# Fitting a helical minibinder to FliT

An extended helical surface that mixes hydrophobic patches with acidic and basic side chains poses a chemical problem: a binder must cover the nonpolar atoms while leaving each charge access to water or a partner. Here that surface belonged to the flagellar protein FliT from a Verrucomicrobiota bacterium, and the binder had 92 residues in three helices. All structures and binding effects below were predicted, not measured.

Target sequence: MDERQKLLRLLCVLRDLASTESQALRKGAFSQIDRIQVEKESVRTQIDELETLSEGEVSRHAGDEDVKQIVAQIMQMDRESNEHLLREMDALKVEADNQSQARTNIRRVQGAYTKRLSPVNWEAYT

Starting binder: MKNVIEIIKEYLIVSIKQRRIISDLLAKLIESQKEIKELFEEGDFEGAIEKIEEIIDFLAKYMSGEFKKDIEELKEKYEKLLEAYEEIIEEE

Computed backbone of the complex, before any changes:
């Protein structure tokens, strides 16, 4: 396999990882996101190795239309995933408010419940 | 001047770090919410309150400046790389 074909194969793997990541983000499967980053790092390392072995000839393919197209596809998917992930971060403040409200509600219920517990009325659970 | 191969490699360095930081925070939040739900279902309200306070403390570390500084630095690097990429494709 020549150097152009090896580069295109690595970029296709990266494109597939970007697609998998987009799907995982939509499902909230954030532990899967970490594993995908490990695979992306492996691809980056393999591109570096290919450049070293070729003594820089891989860089000649930066103008190749197939290379540019795959890179554009990766960049677009990653941009959309980045925007989604940043929106999830912005939601953390909302989660903090919800947890604070839940704590307040629990303490209010706990106070009333403690005064009336003994014995526990399990018949209330149908 | 950088080419698209150099850009994608540098982009990966930045995006990998950002994704690991953010996904770890979100995964911990989801796991903690599951634990709180389980404590409610068991009637362990004091345990639920303690877990909620742990989440509040964890989120406060996010706002401490350490994580915020790291995330802001990565955002700036990402934006610069995206601008460089767009300059390359406009010239070609």
């Amino acid at each position: 396999m020549d150097e152009r074909q090896k580069l295109l194969r690595l970029l296709c793997v990266l494109r597939d990882l970007a697609s998998t990541e987009s799907q995982a983000l939509r499902k909230g499967a954030f532990s899967q996101i970490d594993r995908i980053q490990v695979e992306k790092e492996s691809v980056r390392t393999q591109i570096d190795e290919l450049e070293t072995l070729s003594e820089g000839e891989v860089s000649r393919h930066a103008g190749d239309e197939d290379v540019k197209q795959i890179v554009a596809q990766i960049m677009q998917m990653d941009r959309e995933s980045n925007e989604h992930l940043l929106r999830e971060m912005d939601a953390l403040k909302v989660e903090a408010d919800n947890q604070s409200q839940a704590r307040t509600n629990i303490r209010r219920v706990q106070g009333a419940y403690t005064k009336r517990l003994s014995p526990v009325n399990w018949e209330a659970y149908t | 001047m950088k080419n698209v191969i150099e850009i994608i490699k540098e982009y990966l360095i930045v995006s990998i770090k950002q994704r690991r930081i953010i996904s770890d925070l979100l995964a911990k939040l989801i796991e903690s919410q599951k634990e709180i739900k389980e404590l409610f279902e068991e009637g362990d309200f004091e345990g639920a309150i303690e877990k909620i306070e742990e989440i509040i403390d964890f989120l406060a570390k996010y706002m401490s400046g350490e994580f915020k500084k790291d995330i802001e630095e990565l955002k700036e690097k990402y934006e610069k790389l995206l601008e460089a990429y767009e300059e390359i494709i406009e010239e070609e």

Each round edited the parent sequence, meaning the best design so far. Residues belong to the binder unless assigned to the target, FliT.

## Round 1

Changing isoleucine 8 to leucine, arginine 19 to lysine, glutamine 33 to lysine and leucine 82 to valine was computed to be favorable. Lys19 kept arginine's salt bridges to FliT's Glu21 and Asp78 and added packing against its Ser81 and Asn82. Lys33 paired with target Glu95, which glutamine had only grazed. Leu8 traded target Leu14 and Ile74 for Val71, and Val82 settled against target Arg79. Closer fit and the extra charge pair may both have helped. All four edits were carried forward.

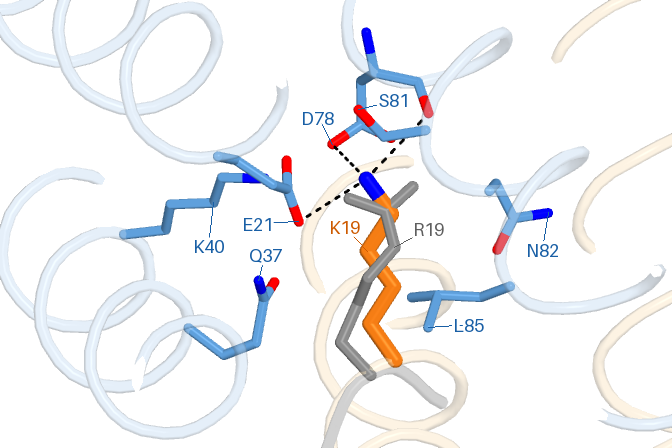
Arginine 19 to lysine near target Glu21 and Asp78, with the old side chain gray, the new one orange and target residues blue. Throughout, dashed lines are the polar contacts of just the one model drawn; the description keeps to bonds found in a majority of the models.

## Round 2

Isoleucine 13 to lysine, with lysine 61 to glutamate, was computed to be unfavorable. Ile13 had rested against target Arg44. Lysine kept that contact but brought two positive charges together, suggesting repulsion. Position 61 made no lasting target contact in either form.

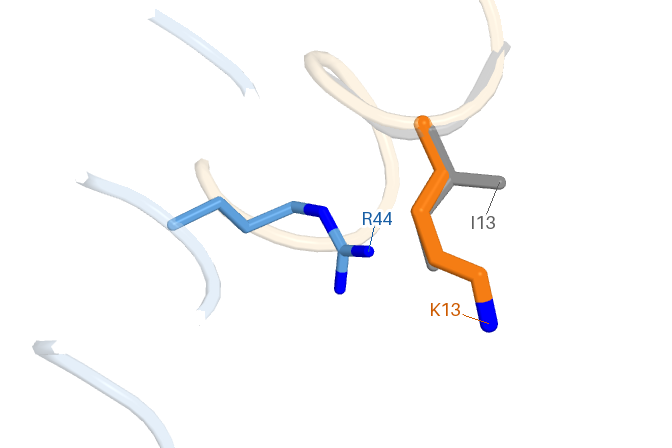
Isoleucine 13 to lysine beside target Arg44.

## Round 3

Leucine 8 to lysine and isoleucine 55 to threonine were together computed to be unfavorable. Lys8 kept target Val71 but exchanged FliT's Met75 for its Leu11, while Thr55 still met target Gln99. Stripping water from a charge in nonpolar surroundings was a plausible cost.

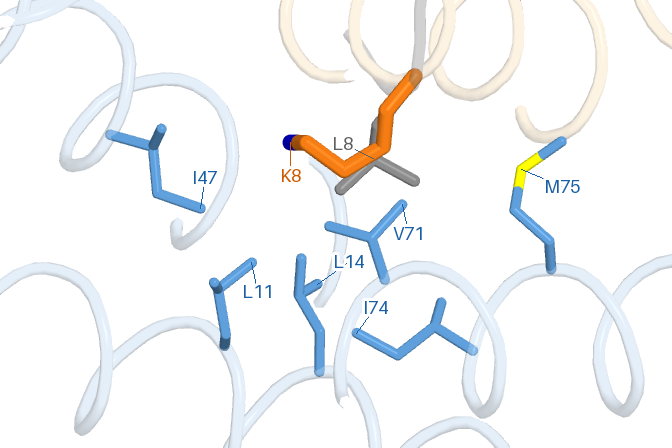
Leucine 8 to lysine among target Leu11, Val71 and Met75.

## Round 4

Combining isoleucine 5 to leucine with leucine 12 to lysine was computed to be strongly unfavorable. Position 5 lost target Leu7 and Ala62, position 12 lost target Leu14, and Lys9 lost its salt bridge to target Asp48. The first helix's hydrophobic anchoring appeared disrupted, though either edit could have been responsible.

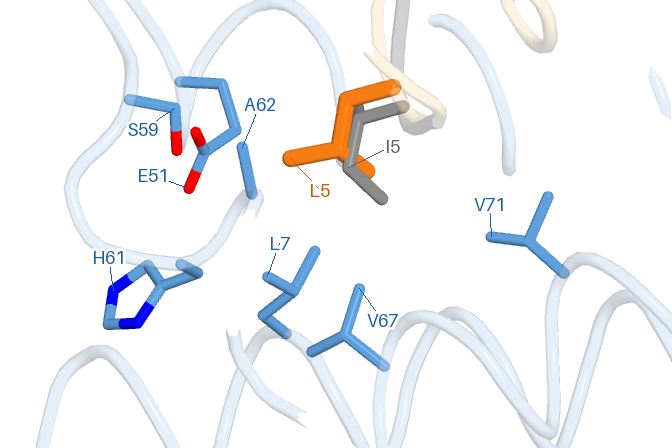
Isoleucine 5 to leucine near target Leu7, Ala62 and Val67.

## Round 5

Tyrosine 11 to alanine, with alanine 27 to valine, was computed to be favorable. Ala11 kept only target Met75, giving up tyrosine's hydrogen bonds to FliT's Asp78 and Arg79 backbone. Val27 retained target Phe30 and added target Ser31. Nearby, Val4 gained target Val71 and Leu8 gained target Ile74, so removing the bulky ring may have let the helix sit better. Both edits entered the parent sequence.

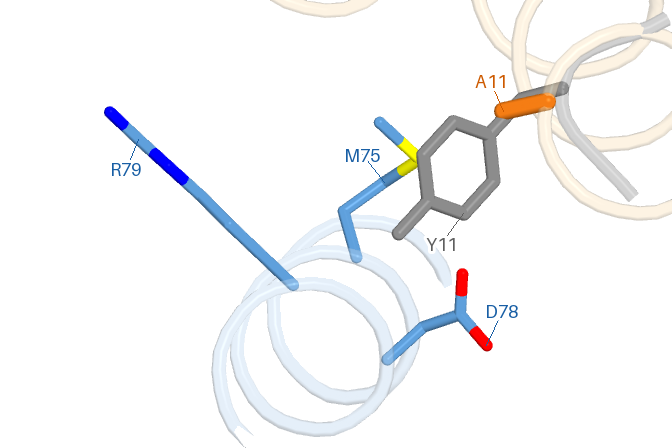
Tyrosine 11 to alanine beside target Met75, Asp78 and Arg79.

## Round 6

Isoleucine 56 to leucine and alanine 60 to leucine were together computed to be neutral, leaving the parent sequence unchanged. Leu56 kept target Gln99 and swapped FliT's Ser100 for its Ala96, apparently an even trade. Position 60 stayed out of steady contact.

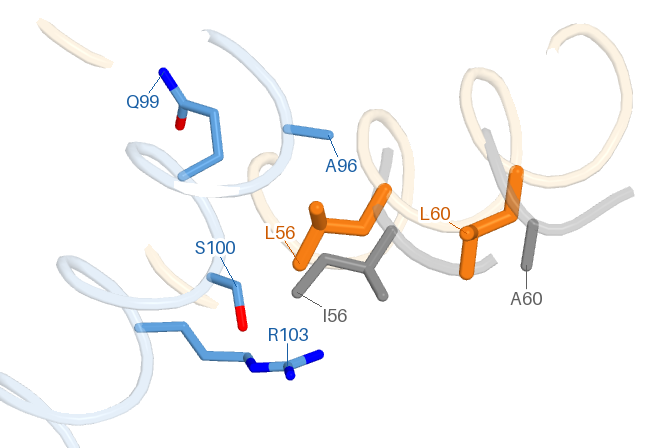
Isoleucine 56 to leucine and alanine 60 to leucine, with target Ala96, Gln99 and Ser100.

## Round 7

Changing leucine 8 to methionine, lysine 9 to arginine, valine 27 to isoleucine and isoleucine 56 to leucine was computed to make little difference. Met8 additionally reached target Leu11 and Leu14, but Arg9 lost the salt bridge to target Glu51. Ile27 kept valine's partners, and Leu56 shifted as before. Gains and losses may have cancelled.

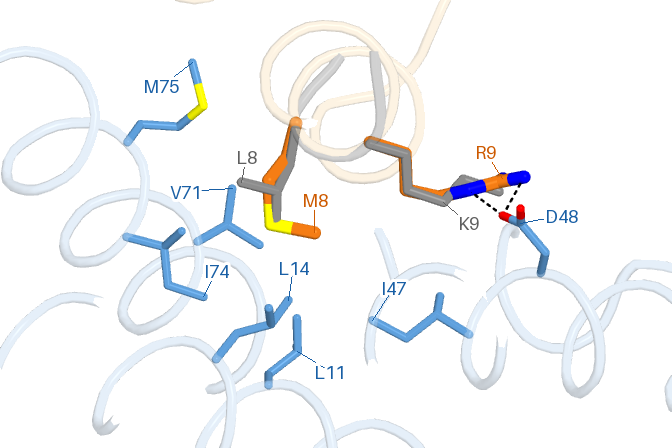
Leucine 8 to methionine and lysine 9 to arginine, with target Leu11, Leu14 and Asp48.

## Round 8

Together, lysine 37 to serine, leucine 59 to histidine, phenylalanine 67 to tryptophan and tyrosine 78 to glutamate were computed to be unfavorable. Binder Glu78 lost tyrosine's hydrogen bonds to target Asp78 and Arg79, and a carboxylate probably suited that acidic neighbor poorly. His59 lost target Glu95, Trp67 still met target Met89, and position 37 remained unengaged.

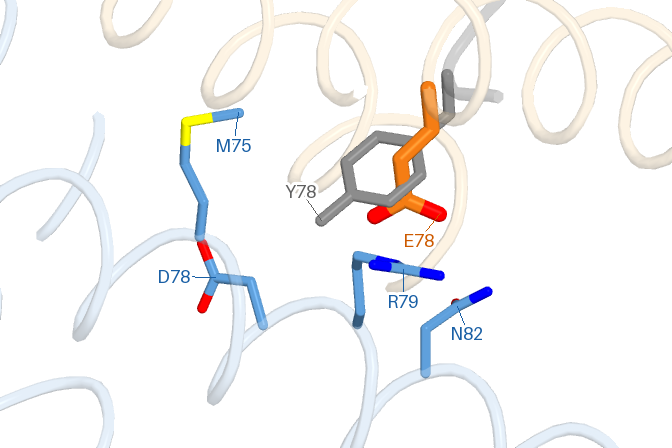
Binder tyrosine 78 to glutamate near target Asp78 and Arg79.

## Round 9

Asparagine 3 to glutamate, leucine 8 to isoleucine, arginine 20 to lysine and lysine 33 to alanine were jointly computed to be unfavorable. Glu3 left target Ala62, Ile8 left target Met75, and Lys20 bridged to target Glu41 instead of Asp34. Ala33 touched target Trp122 but could not pair with target Glu95. Several losses may have added up.

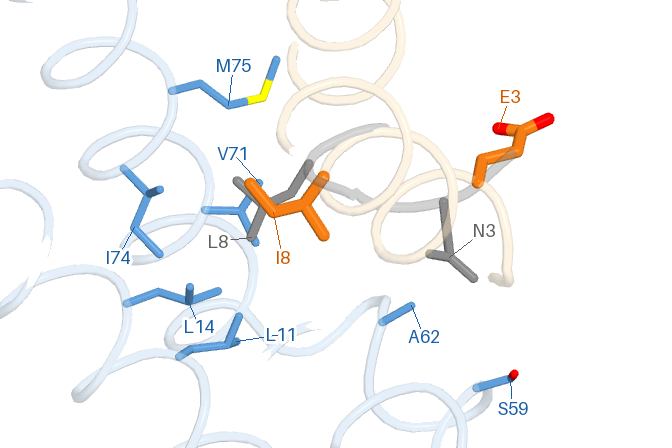
Leucine 8 to isoleucine and asparagine 3 to glutamate, with target Ala62, Val71 and Met75.

## Round 10

Changing asparagine 3 to glutamate, glutamine 18 to glutamate, arginine 20 to lysine and tyrosine 78 to phenylalanine was computed to be unfavorable. Glu3 moved from target Ala62 to Ser59, Glu18 lost target Leu86, and Lys20 kept the bridge to target Asp34. Phe78 lay against target Asp78 and Arg79 without hydrogen bonding, so the missing hydroxyl possibly contributed.

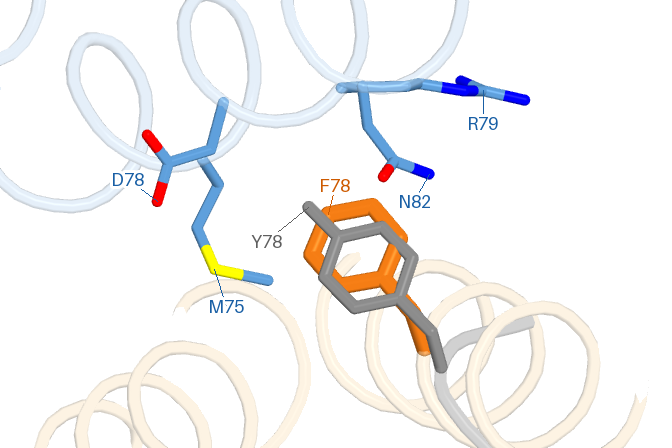
Binder tyrosine 78 to phenylalanine near target Asp78 and Arg79.

## Round 11

Together, leucine 8 to isoleucine, leucine 12 to lysine, lysine 19 to proline and lysine 33 to methionine were computed to be strongly unfavorable. The binder could not be placed reliably, so its new contacts were unknown. Proline probably distorted the first helix, while the edits also removed two salt-bridging lysines and put a charge where Leu12 had met target Leu14.

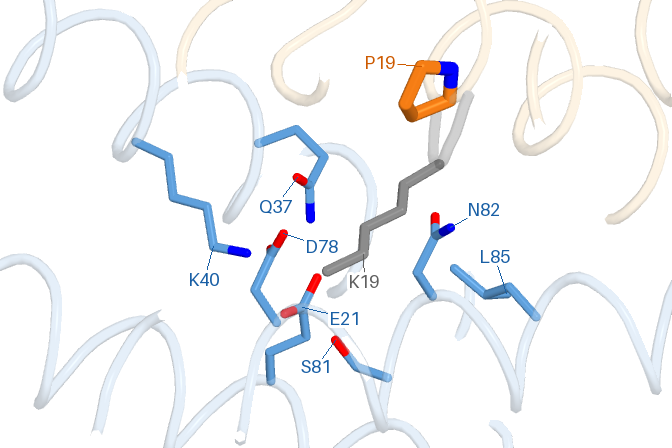
Lysine 19 to proline, overlaid on the parent's pose, near target Glu21 and Asp78.

## Round 12

Glutamate 53 to aspartate, with isoleucine 56 to leucine, was computed to be neutral. The shorter acid kept its bridge to target Arg103 but lost target Arg107, suggesting that the second pairing was dispensable. Leu56 again traded target Ser100 for Ala96.

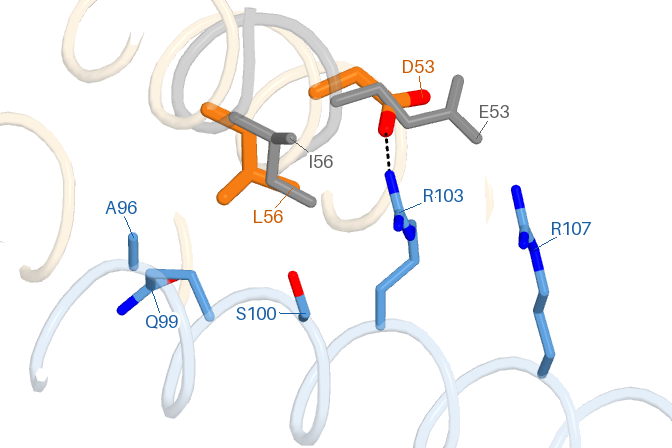
Isoleucine 56 to leucine and glutamate 53 to aspartate, with target Ala96, Arg103 and Arg107.

## Round 13

Alanine 11 to lysine, isoleucine 16 to phenylalanine, lysine 19 to histidine and glutamate 53 to glutamine were jointly computed to be neutral. His19 and Gln53 replaced salt bridges with hydrogen bonds, including to target Glu21 and Arg103 respectively. Lys11 took over the pairing with target Asp78, perhaps compensating. Phe16 exchanged target Lys40 for Val38.

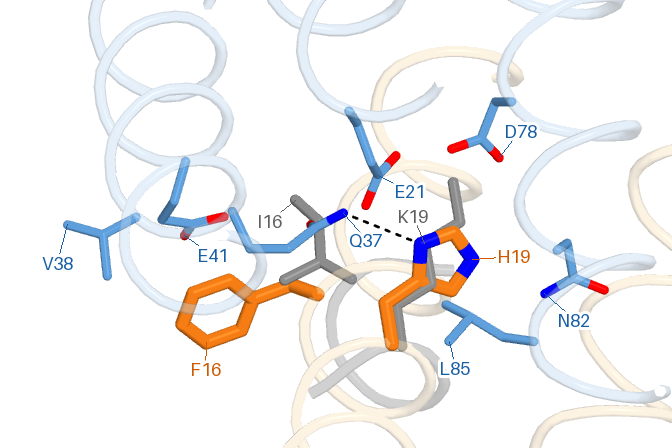
Lysine 19 to histidine and isoleucine 16 to phenylalanine, with target Glu21, Gln37 and Val38.

## Round 14

Changing alanine 11 to serine, glutamate 46 to phenylalanine, alanine 48 to proline and leucine 59 to asparagine was computed to be unfavorable. Ser11 only brushed target Met75. Asn59 gained a hydrogen bond to target Gln99, but both it and Lys33 lost target Glu95. Positions 46 and 48 had little contact to lose, although proline may have strained the second helix.

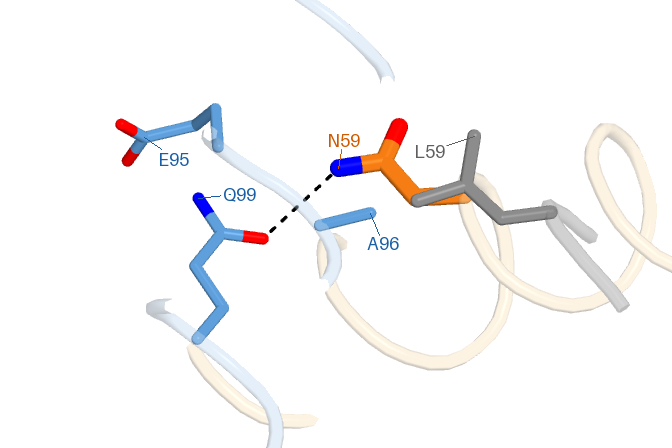
Leucine 59 to asparagine near target Glu95, Ala96 and Gln99.

## Round 15

Valine 4 to isoleucine, with valine 27 to proline, was computed to be unfavorable. Position 4 moved from FliT's Ala62 and Val71 to its His61 and Lys68. Pro27 lost target Ser31, and both Leu8 and Ala11 lost target Met75. Extra bulk or proline's missing backbone hydrogen bond could have displaced the helix.

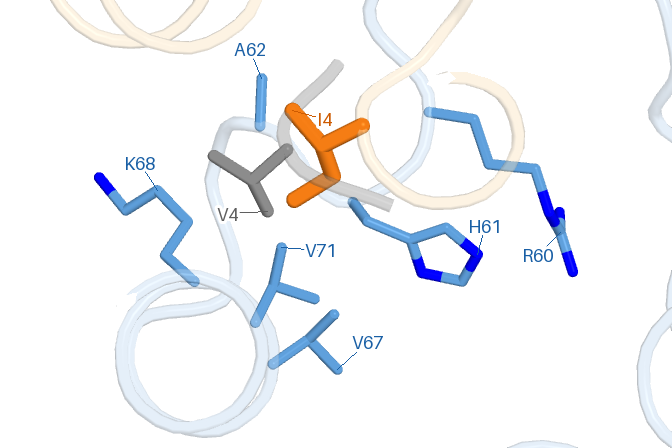
Valine 4 to isoleucine among target His61, Ala62, Lys68 and Val71.

## Round 16

Combining glutamate 53 to aspartate with isoleucine 89 to methionine was computed to make little difference. Asp53 again bridged only to target Arg103, which seemed sufficient. Position 89, previously unengaged, merely grazed target Lys68.

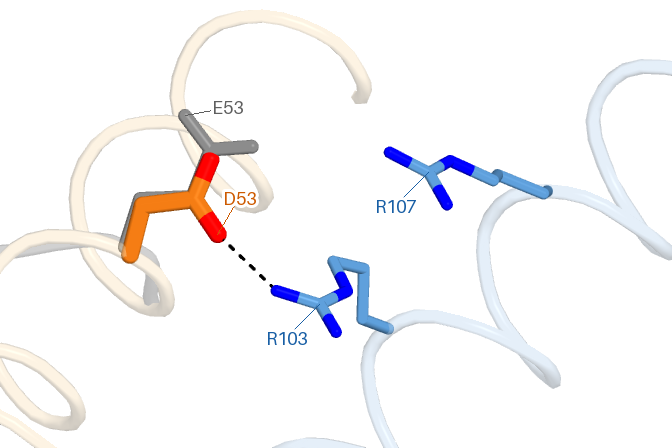
Glutamate 53 to aspartate beside target Arg103 and Arg107.

## Round 17

Alanine 11 to valine and valine 27 to isoleucine were together computed to be neutral. Val11 still met target Met75, and Ile27 still met target Phe30 and Ser31. Both sites apparently tolerated extra carbon without offering new partners.

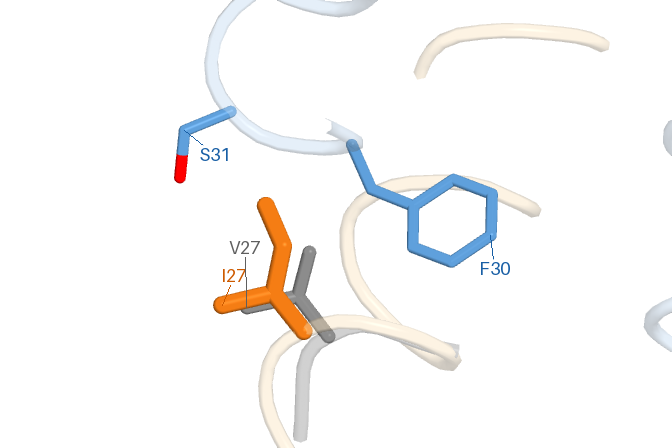
Valine 27 to isoleucine beside target Phe30 and Ser31.

## Round 18

Changing valine 4 to serine, lysine 9 to leucine, isoleucine 55 to aspartate and phenylalanine 67 to tryptophan was computed to be neutral. Leu9 kept packing against FliT's Arg44 and Ile47 but lost the bridges to its Asp48 and Glu51. The other three positions largely withdrew from the target. The contacts did not explain why this cost so little.

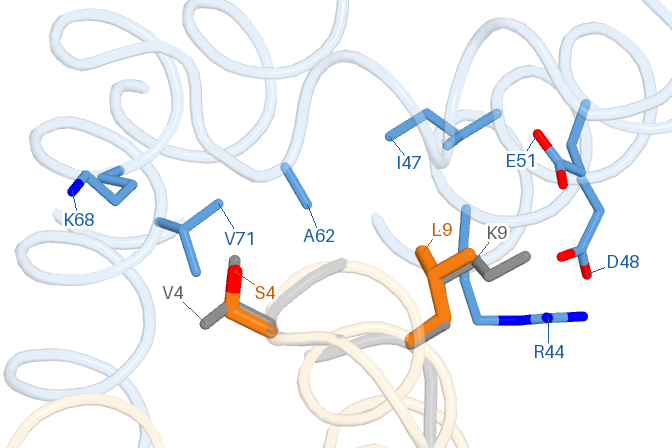
Lysine 9 to leucine and valine 4 to serine, with target Arg44, Asp48, Glu51 and Ala62.

## What the predictions favored

The best design came from round 5 and was computed to be far more favorable than the start, with a confidently predicted interface. It carried Leu8, Ala11, Lys19, Val27, Lys33 and Val82.

Final binder: MKNVIEILKEALIVSIKQKRIISDLLVKLIESKKEIKELFEEGDFEGAIEKIEEIIDFLAKYMSGEFKKDIEELKEKYEKLVEAYEEIIEEE

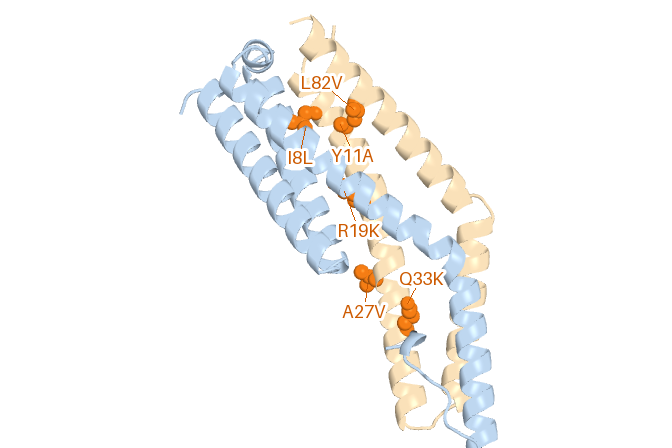
The final complex, with FliT pale blue, the binder pale orange and side chains that differ from the start as orange spheres.

Because edits came in groups, individual preferences remained inferences. The predictions favored a first helix anchored by nonpolar Ile5, Leu8 and Leu12 against FliT's Leu7, Leu14, Val71 and Met75, with alanine or valine at 11 and valine or isoleucine at 27. Polar support came from Lys19 between target Glu21 and Asp78, Lys33 at target Glu95, and Tyr78's hydrogen bonds. Phe40, Phe45 and Ile49 covered target Ile106 but were never varied, while positions 9, 53 and 56 tolerated substitution.

The models disfavored designs with lysine at hydrophobic positions 8 or 12, a positive charge at 13 beside target Arg44, a replacement for Tyr78, or proline within a helix.